Side-chain changes in a minibinder against an antibiotic biosynthesis monooxygenase

The site on this antibiotic biosynthesis monooxygenase from Alphaproteobacteria poses a problem of mixed chemistry. Nonpolar side chains lie among acidic ones and exposed loop backbone, so a binder must cover the former without stranding polar groups. All structures and binding effects described here were computed, not measured, and may be mistaken.

Target sequence: MIARLWRGRATTQAERYYRHATATVFPELAKLRGHRGAWLLRREVDGQTEFLALTLWDSVDAIKAFAGEDISVAIVEPEGQTALSAYDDFAVHYEVAFTTP

Starting binder sequence: SRRELMRQIAEKGARVTNPEVAREAALLIYRMTENKDEEFKEAVEKAKSYEEIAEALRKLLEKYATDFQIVMIIKFLLSVLEEELRKAQ

Backbone model:
Amino acid sequence: MIARLWRGRATTQAERYYRHATATVFPELAKLRGHRGAWLLRREVDGQTEFLALTLWDSVDAIKAFAGEDISVAIVEPEGQTALSAYDDFAVHYEVAFTTP
Amino acid sequence: SRRELMRQIAEKGARVTNPEVAREAALLIYRMTENKDEEFKEAVEKAKSYEEIAEALRKLLEKYATDFQIVMIIKFLLSVLEEELRKAQ
């Protein structure tokens, strides 16, 4: 099982990004075979909202349906580009070494 | 590259004020299909309204349902067109 981590930051449009992510991004992501779950984490940093998308996948091949052939590259859709002031150009991947029920 | 096409479509979609700008954005989506979906290209080139462009996009969505990036960009442009159609009422 593989975890994919990606971060974005919003100055004034955090709620716009949150609505887009929950209404469109994660519902479409949930349709992909081998997608196992997702968390959208948030915190406040220097008056800005930082989002961390943590997604779980069965394999690298499963991630390719989402991220394309080079899974390290983050391709942000237009609403995310509008709502976020900054975001990672590259996602980081971890093998899940341990988890609890 | 898909990242560059995605960026260009985002810029076009933010400035849709008439069907011609919508056509331009849809033709960039055609390029994301690696210029392979000629049926889509012809439908977009012949379209005269937001509704006709939206119909072409809905058909393309069915064909590319397993390609997350294409699905997301089609849904983005559809949402822009649906808003423009609402304004016309």

The 89-residue binder initially met the target through two helices. Its helix 1 placed Arg3, Met6 and Ala10 along the target's Ala74 to Pro78 stretch, with Arg3 also reaching Asp89. Its helix 5 ran from Phe68, beside the target's Leu29, Leu32 and Phe66, to Phe76, beside Pro78. A script chose the changes, all in the binder, and each step was compared with the parent sequence, the best design up to that point.

Step 1 was M6E+F68S. Met6 had rested against the target's Ile75, Glu77 and Pro78, and Phe68 against Glu28, Leu29, Leu32 and Phe66. Predicted binding was sharply down, and the variant could not be placed reliably. Removing nonpolar surface from both helices and adding an acid near Glu77 were plausible causes, but could not be separated.

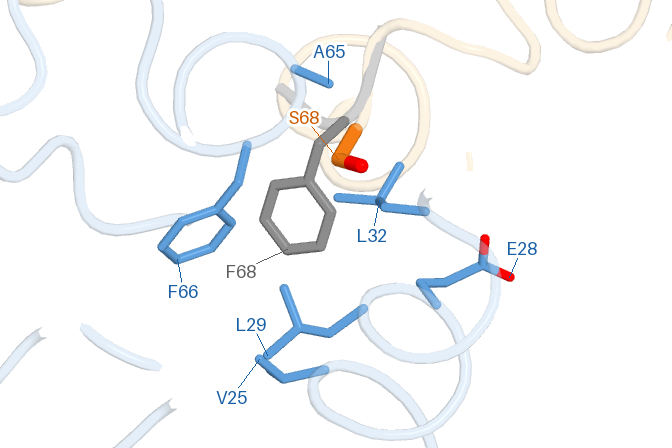
F68S overlaid on the earlier pose near Leu29, Leu32 and Phe66, with the old side chain gray, the new one orange and target residues blue. Throughout, dashed lines are the polar contacts of just the one model drawn; the discussion ignores those that don't recur across predictions.

Step 2, A25V, changed a helix 2 residue with no persistent target contact. It improved predicted binding and entered the parent sequence. Val25 also stayed clear of the target, so contacts did not explain the gain.

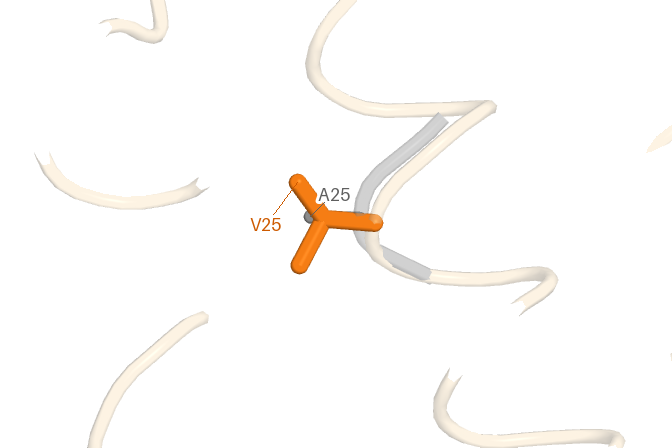
A25V, with no target residue close enough to draw.

Step 3 was Q69D. In the new parent, Gln69 hydrogen-bonded to the target's Phe66 backbone and lay against Ile75. The model suggested lower affinity than before. Asp69 held neither contact, probably because it is shorter and cannot donate a hydrogen bond. The binder's Phe76 gained Glu79, but Arg3 lost its backbone hydrogen bonds and Met6 left Pro78.

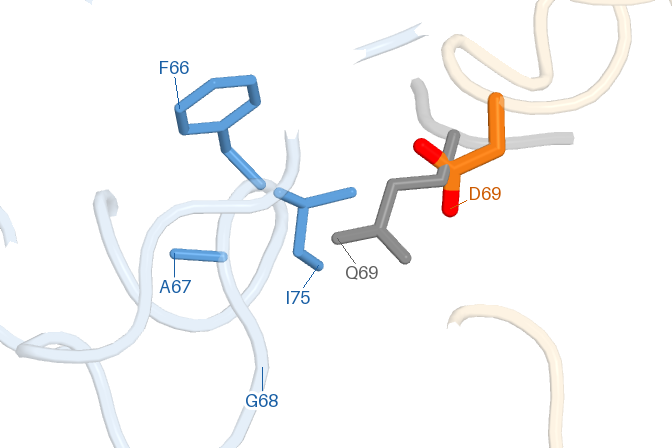
Q69D near the target's Phe66, Ala67 and Ile75.

Step 4, K12I, replaced a helix 1 lysine that did not engage the target. Predicted binding was flat, and the parent was retained. Ile12 likewise found no partner, so its added hydrophobicity apparently went unused.

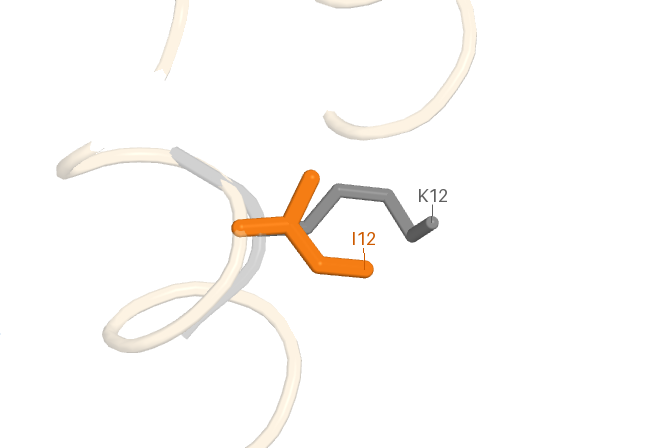
K12I, with no target residue within drawing range.

Step 5 was Q69S+F76M, altering the glutamine that met the target's Phe66 and Ile75 and the ring that met Pro78. The pair weakened predicted binding. Ser69 only grazed its partners, Met76 still reached Pro78, and the binder's Phe68 lost Leu32. As in step 3, a short residue at 69 may have lacked reach, although Met76 could have contributed.

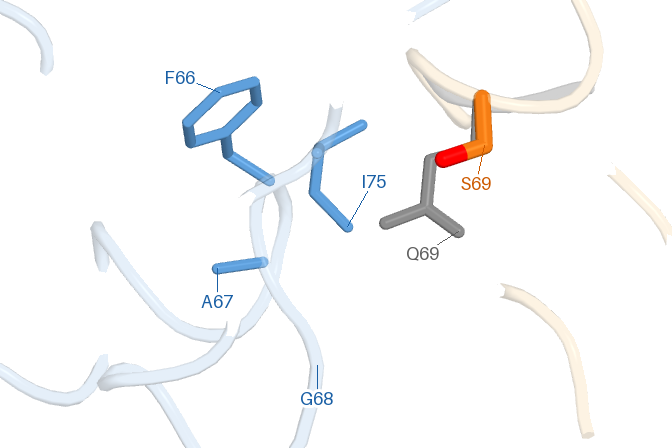
Q69S near the target's Phe66 and Ile75.

Step 6, M6F, replaced the methionine lying along the target's Ile75, Glu77 and Pro78. Modelled affinity ended far lower than before. Phe6 kept Glu77 and Pro78 but lost Ile75, and the binder's Arg3 lost its hydrogen bonds to Ala74 and Asp89. A rigid ring may have fitted this surface less well than a flexible chain.

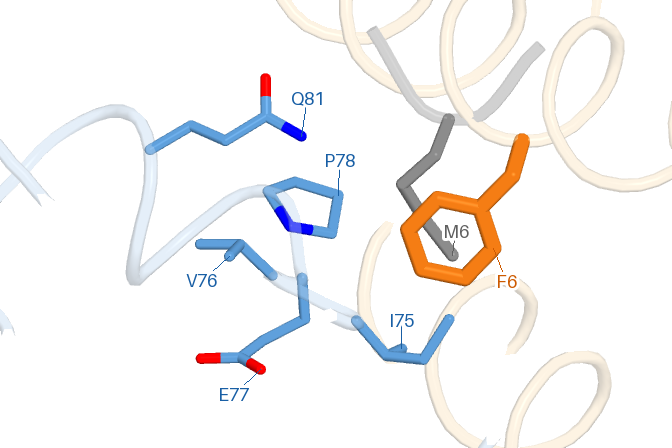
M6F beside the target's Ile75, Glu77 and Pro78.

Step 7 was F68E, at the ring contacting the target's Glu28, Leu29, Leu32 and Phe66. Predicted binding was steeply down, with no dependable arrangement of the complex. A carboxylate was probably costly to bury in this largely nonpolar patch, particularly beside Glu28.

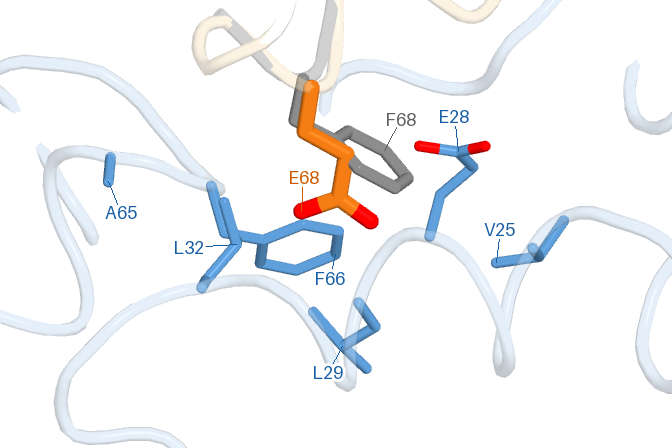
F68E overlaid on the earlier pose near the target's Glu28, Leu29, Leu32 and Phe66.

Step 8, I73Y, enlarged a helix 5 residue that touched the target's Pro78. It weakened predicted binding. Tyr73 still met Pro78, while the binder's Met6 lost Ile75 and Arg3 traded its backbone hydrogen bonds for contact with the target's Val73. The larger ring may have crowded the region around the proline.

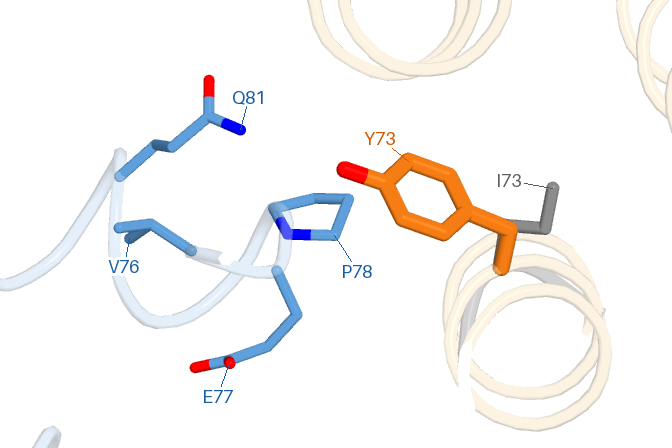
I73Y near the target's Glu77 and Pro78.

Step 9 was F68M+M72T. Phe68 had occupied the patch around the target's Leu29 and Phe66, and Met72 had spanned Thr24, Val25 and Glu77. The model indicated much lower affinity, and the binder's placement became uncertain. Threonine was probably too short to span that gap, but neither change was tested alone.

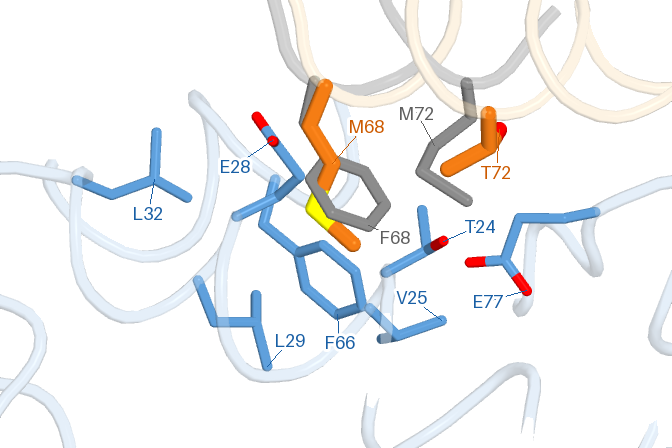
F68M+M72T near the target's Thr24, Val25, Leu29, Phe66 and Glu77.

Step 10, V71G, removed a side chain that leaned on the target's Glu28. Predicted binding was down. Gly71 made no lasting contact, and the binder's Arg3 lost its hydrogen bond to Ala74. Besides giving up surface, glycine may have loosened helix 5.

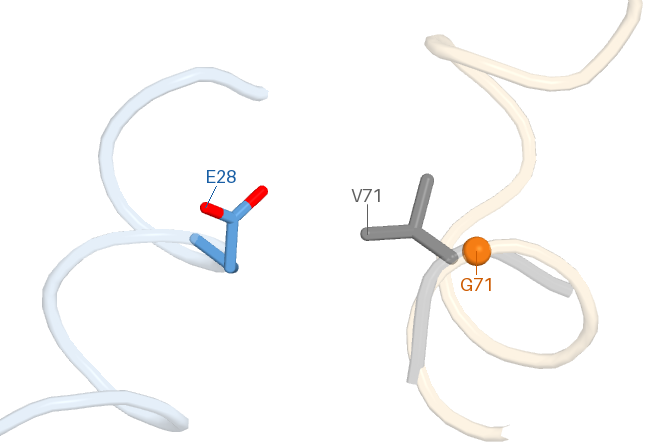
V71G beside the target's Glu28.

Step 11 was R2Y+I73S. Arg2 had only brushed the target's Ile75, whereas Ile73 had rested on Pro78. The pair strengthened predicted binding and was carried forward. Tyr2 made no stable contact and Ser73 scarcely reached Pro78, but the binder's Ile9 now met that proline and Phe76 gained Glu79. A smaller residue at 73 may have let the helices settle differently, though its effect was not isolated. Met6 lost Ile75, and Arg3 exchanged its backbone hydrogen bonds for the target's Val73. Both shifts had also occurred in step 8, so they were poor guides to outcome.

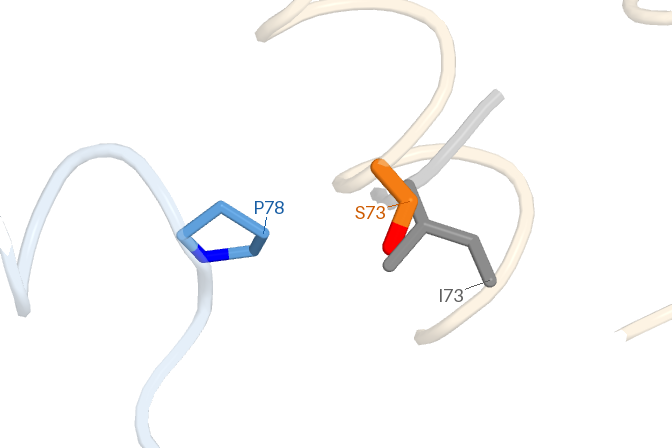
I73S beside the target's Pro78.

Step 12 was R3L+A10M. Arg3 now touched the target's Val73 and formed a salt bridge with Asp89, while Ala10 sat against Pro78 and Gln81. Modelled affinity fell far below that of the parent. Leu3 merely skimmed Val73 and Ala74, Met10 kept the alanine's partners, and the binder's Phe68 gained Val25. The lost salt bridge, crowding at position 10, or both could have been responsible.

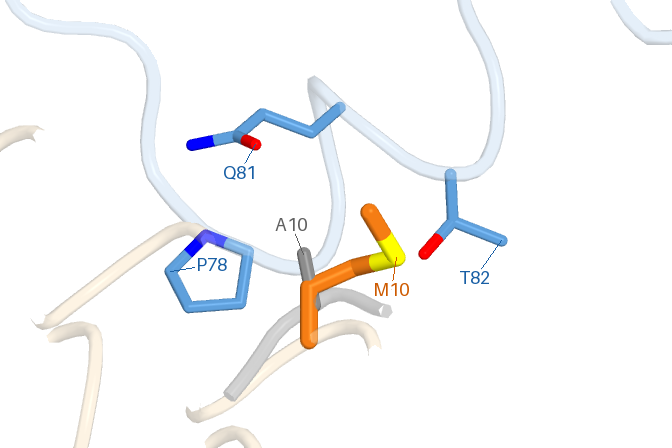
A10M near the target's Pro78, Gln81 and Thr82.

Step 13, R3E+M6Y, altered the same arginine and the methionine then touching the target's Pro78. Predicted binding was down. Tyr6 spread from Ile75 to Pro78, but Glu3 hardly engaged the target and the binder's Gln69 lost Ile75. Repulsion from Asp89 or an ill-fitting ring at 6 may have outweighed the broader contact.

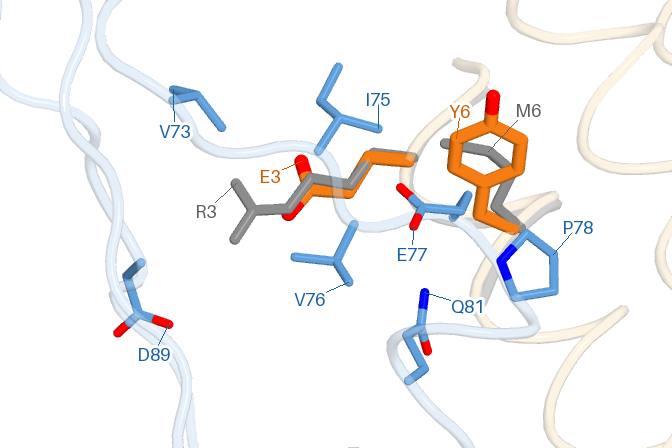
R3E+M6Y near the target's Val73, Ile75 to Pro78, and Asp89.

Step 14 was A10Q, at the alanine facing the target's Pro78 and Gln81. It weakened predicted binding. Gln10 kept both contacts and added a hydrogen bond to Thr82, and the binder's Arg3 regained one to the Asp89 backbone. The contacts thus did not account for the decline, although together with step 12 it hinted that position 10 had little spare room.

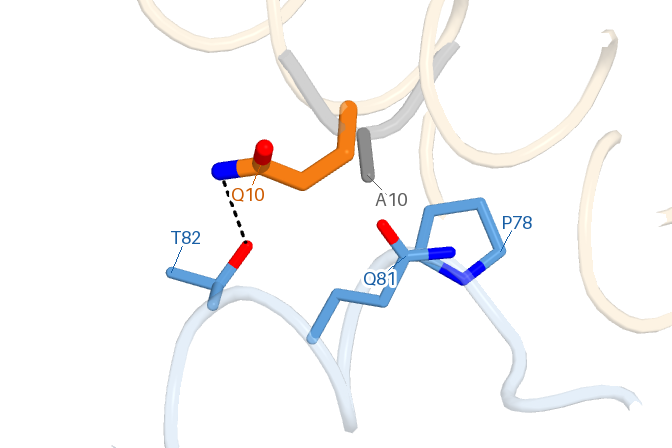
A10Q near the target's Pro78, Gln81 and Thr82.

Step 15, A14Y, enlarged a helix 1 residue that just reached the target's Thr82. The model put affinity lower than before. Tyr14 lay against Thr82 and hydrogen-bonded to its backbone, so added contact again brought no benefit, for reasons the interface did not reveal.

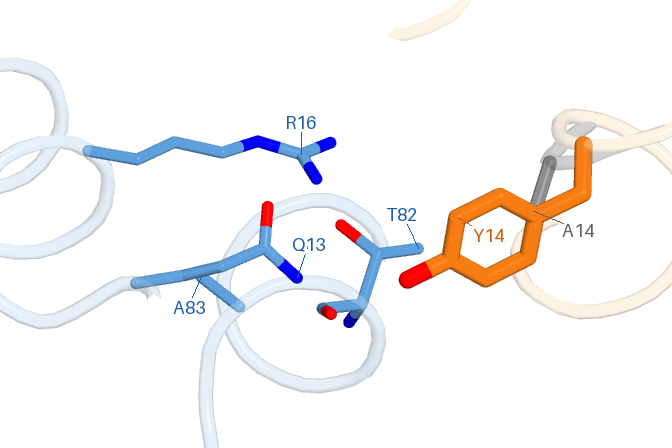
A14Y near the target's Arg16, Thr82 and Ala83.

Step 16 was F76Y, at the ring covering the target's Pro78, Glu79 and Thr82. Predicted binding was essentially level, and the parent was kept. Tyr76 lost Thr82 but retained the other partners, suggesting that the ring did the work and the hydroxyl added little.

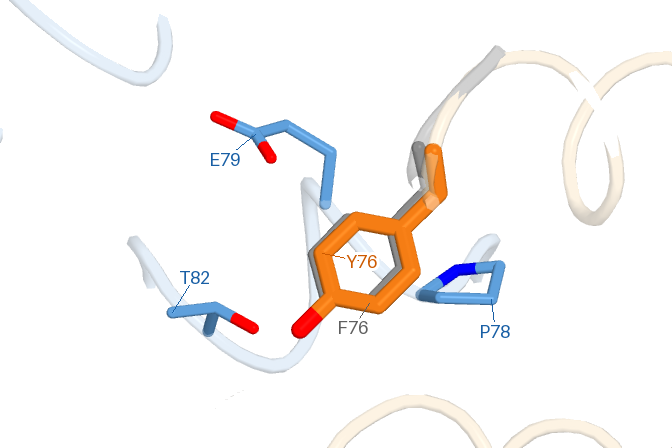
F76Y against the target's Pro78, Glu79 and Thr82.

Step 17, Y2R+E38K, restored the original arginine and reversed a charge in helix 3. Neither Tyr2 nor Glu38 had held a target contact. The pair improved predicted binding and became the parent sequence. The new residues also stayed off the target. A more positive binder might suit this acidic site, but the contacts offered no explanation, and neither change could be credited alone.

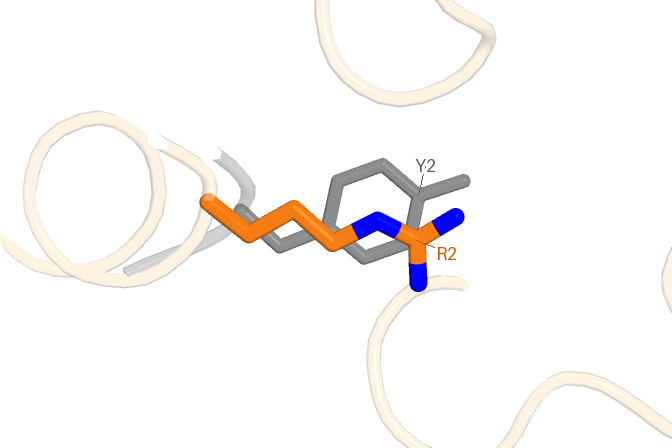
Y2R, with no target residue near enough to show.

Step 18 was F68N, at the ring then touching the target's Glu28, Leu29 and Phe66. The model left affinity about where it was, and the change was not adopted. Asn68 met Leu32 and Phe66. Phenylalanine was therefore dispensable in this parent. The neutral amide may have been easier to accommodate than the charge of Glu68, while the serine and methionine variants had carried second changes. All three had also been made in earlier parents.

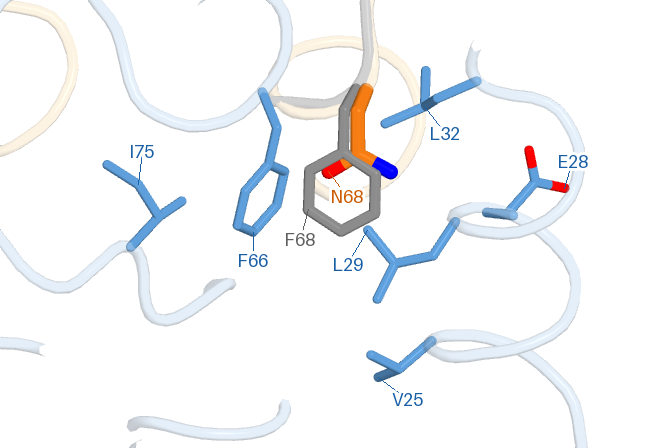
F68N near the target's Leu29, Leu32 and Phe66.

Step 19 was R3I+T66I. Arg3 by then touched only the target's Val73, and the binder's loop residue Thr66 lightly brushed Leu32. The pair had no appreciable effect on predicted binding and was not retained. Both isoleucines kept those contacts, and the binder's Phe68 gained Ile75. With no salt bridge to lose in this parent, a nonpolar chain apparently sufficed at position 3.

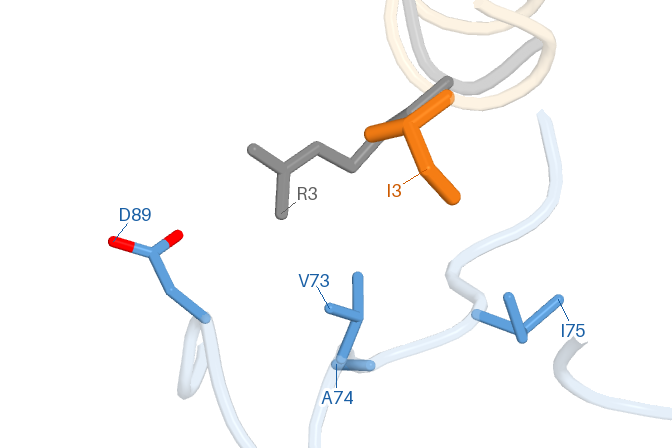
R3I near the target's Val73, Ala74 and Asp89.

The best design came from step 17 and differed from the start by A25V+E38K+I73S. Its predicted binding was far better than that of the starting binder, and its interface was modelled with confidence.

Final binder sequence: SRRELMRQIAEKGARVTNPEVAREVALLIYRMTENKDKEFKEAVEKAKSYEEIAEALRKLLEKYATDFQIVMSIKFLLSVLEEELRKAQ

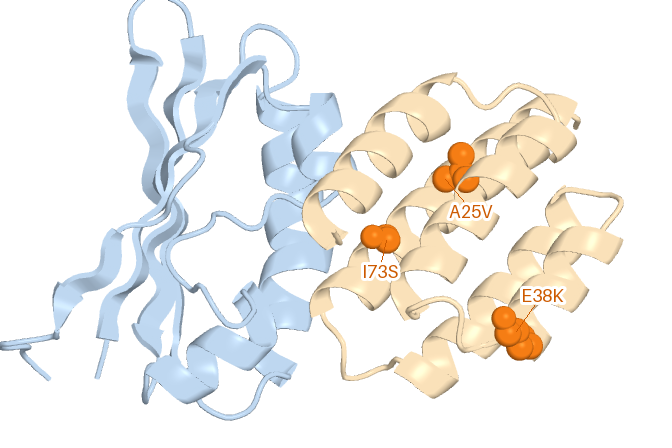
The final complex, with the target pale blue, the binder pale orange and side chains that differ from the start shown as orange spheres.

Overall, the predictions favored nonpolar cover around the target's Pro78, supplied by a flexible Met6, Ile9, a small Ala10 and an aromatic ring at binder position 76. Along helix 5 they favored a long hydrogen-bond donor at 69 for the target's Phe66 backbone, and an uncharged residue at 68, phenylalanine or, in the best design, asparagine, against Phe66 and the nearby leucines. Val71 lay against the target's Glu28, and the long Met72 bridged Thr24, Val25 and Glu77. Lys75 formed a salt bridge with Glu28 despite the nearby target Lys31, but was never varied. The small Ser73 belonged to a favorable pair, and Val25 and Lys38 showed that changes away from the interface deserve testing.

The predictions disfavored acids at binder positions 68 and 69, rings at 6, 14 and 73, longer side chains at 10, and glycine at 71. They preferred a close fit around Pro78 to extra hydrogen bonds made by bulkier residues at the edge of the site.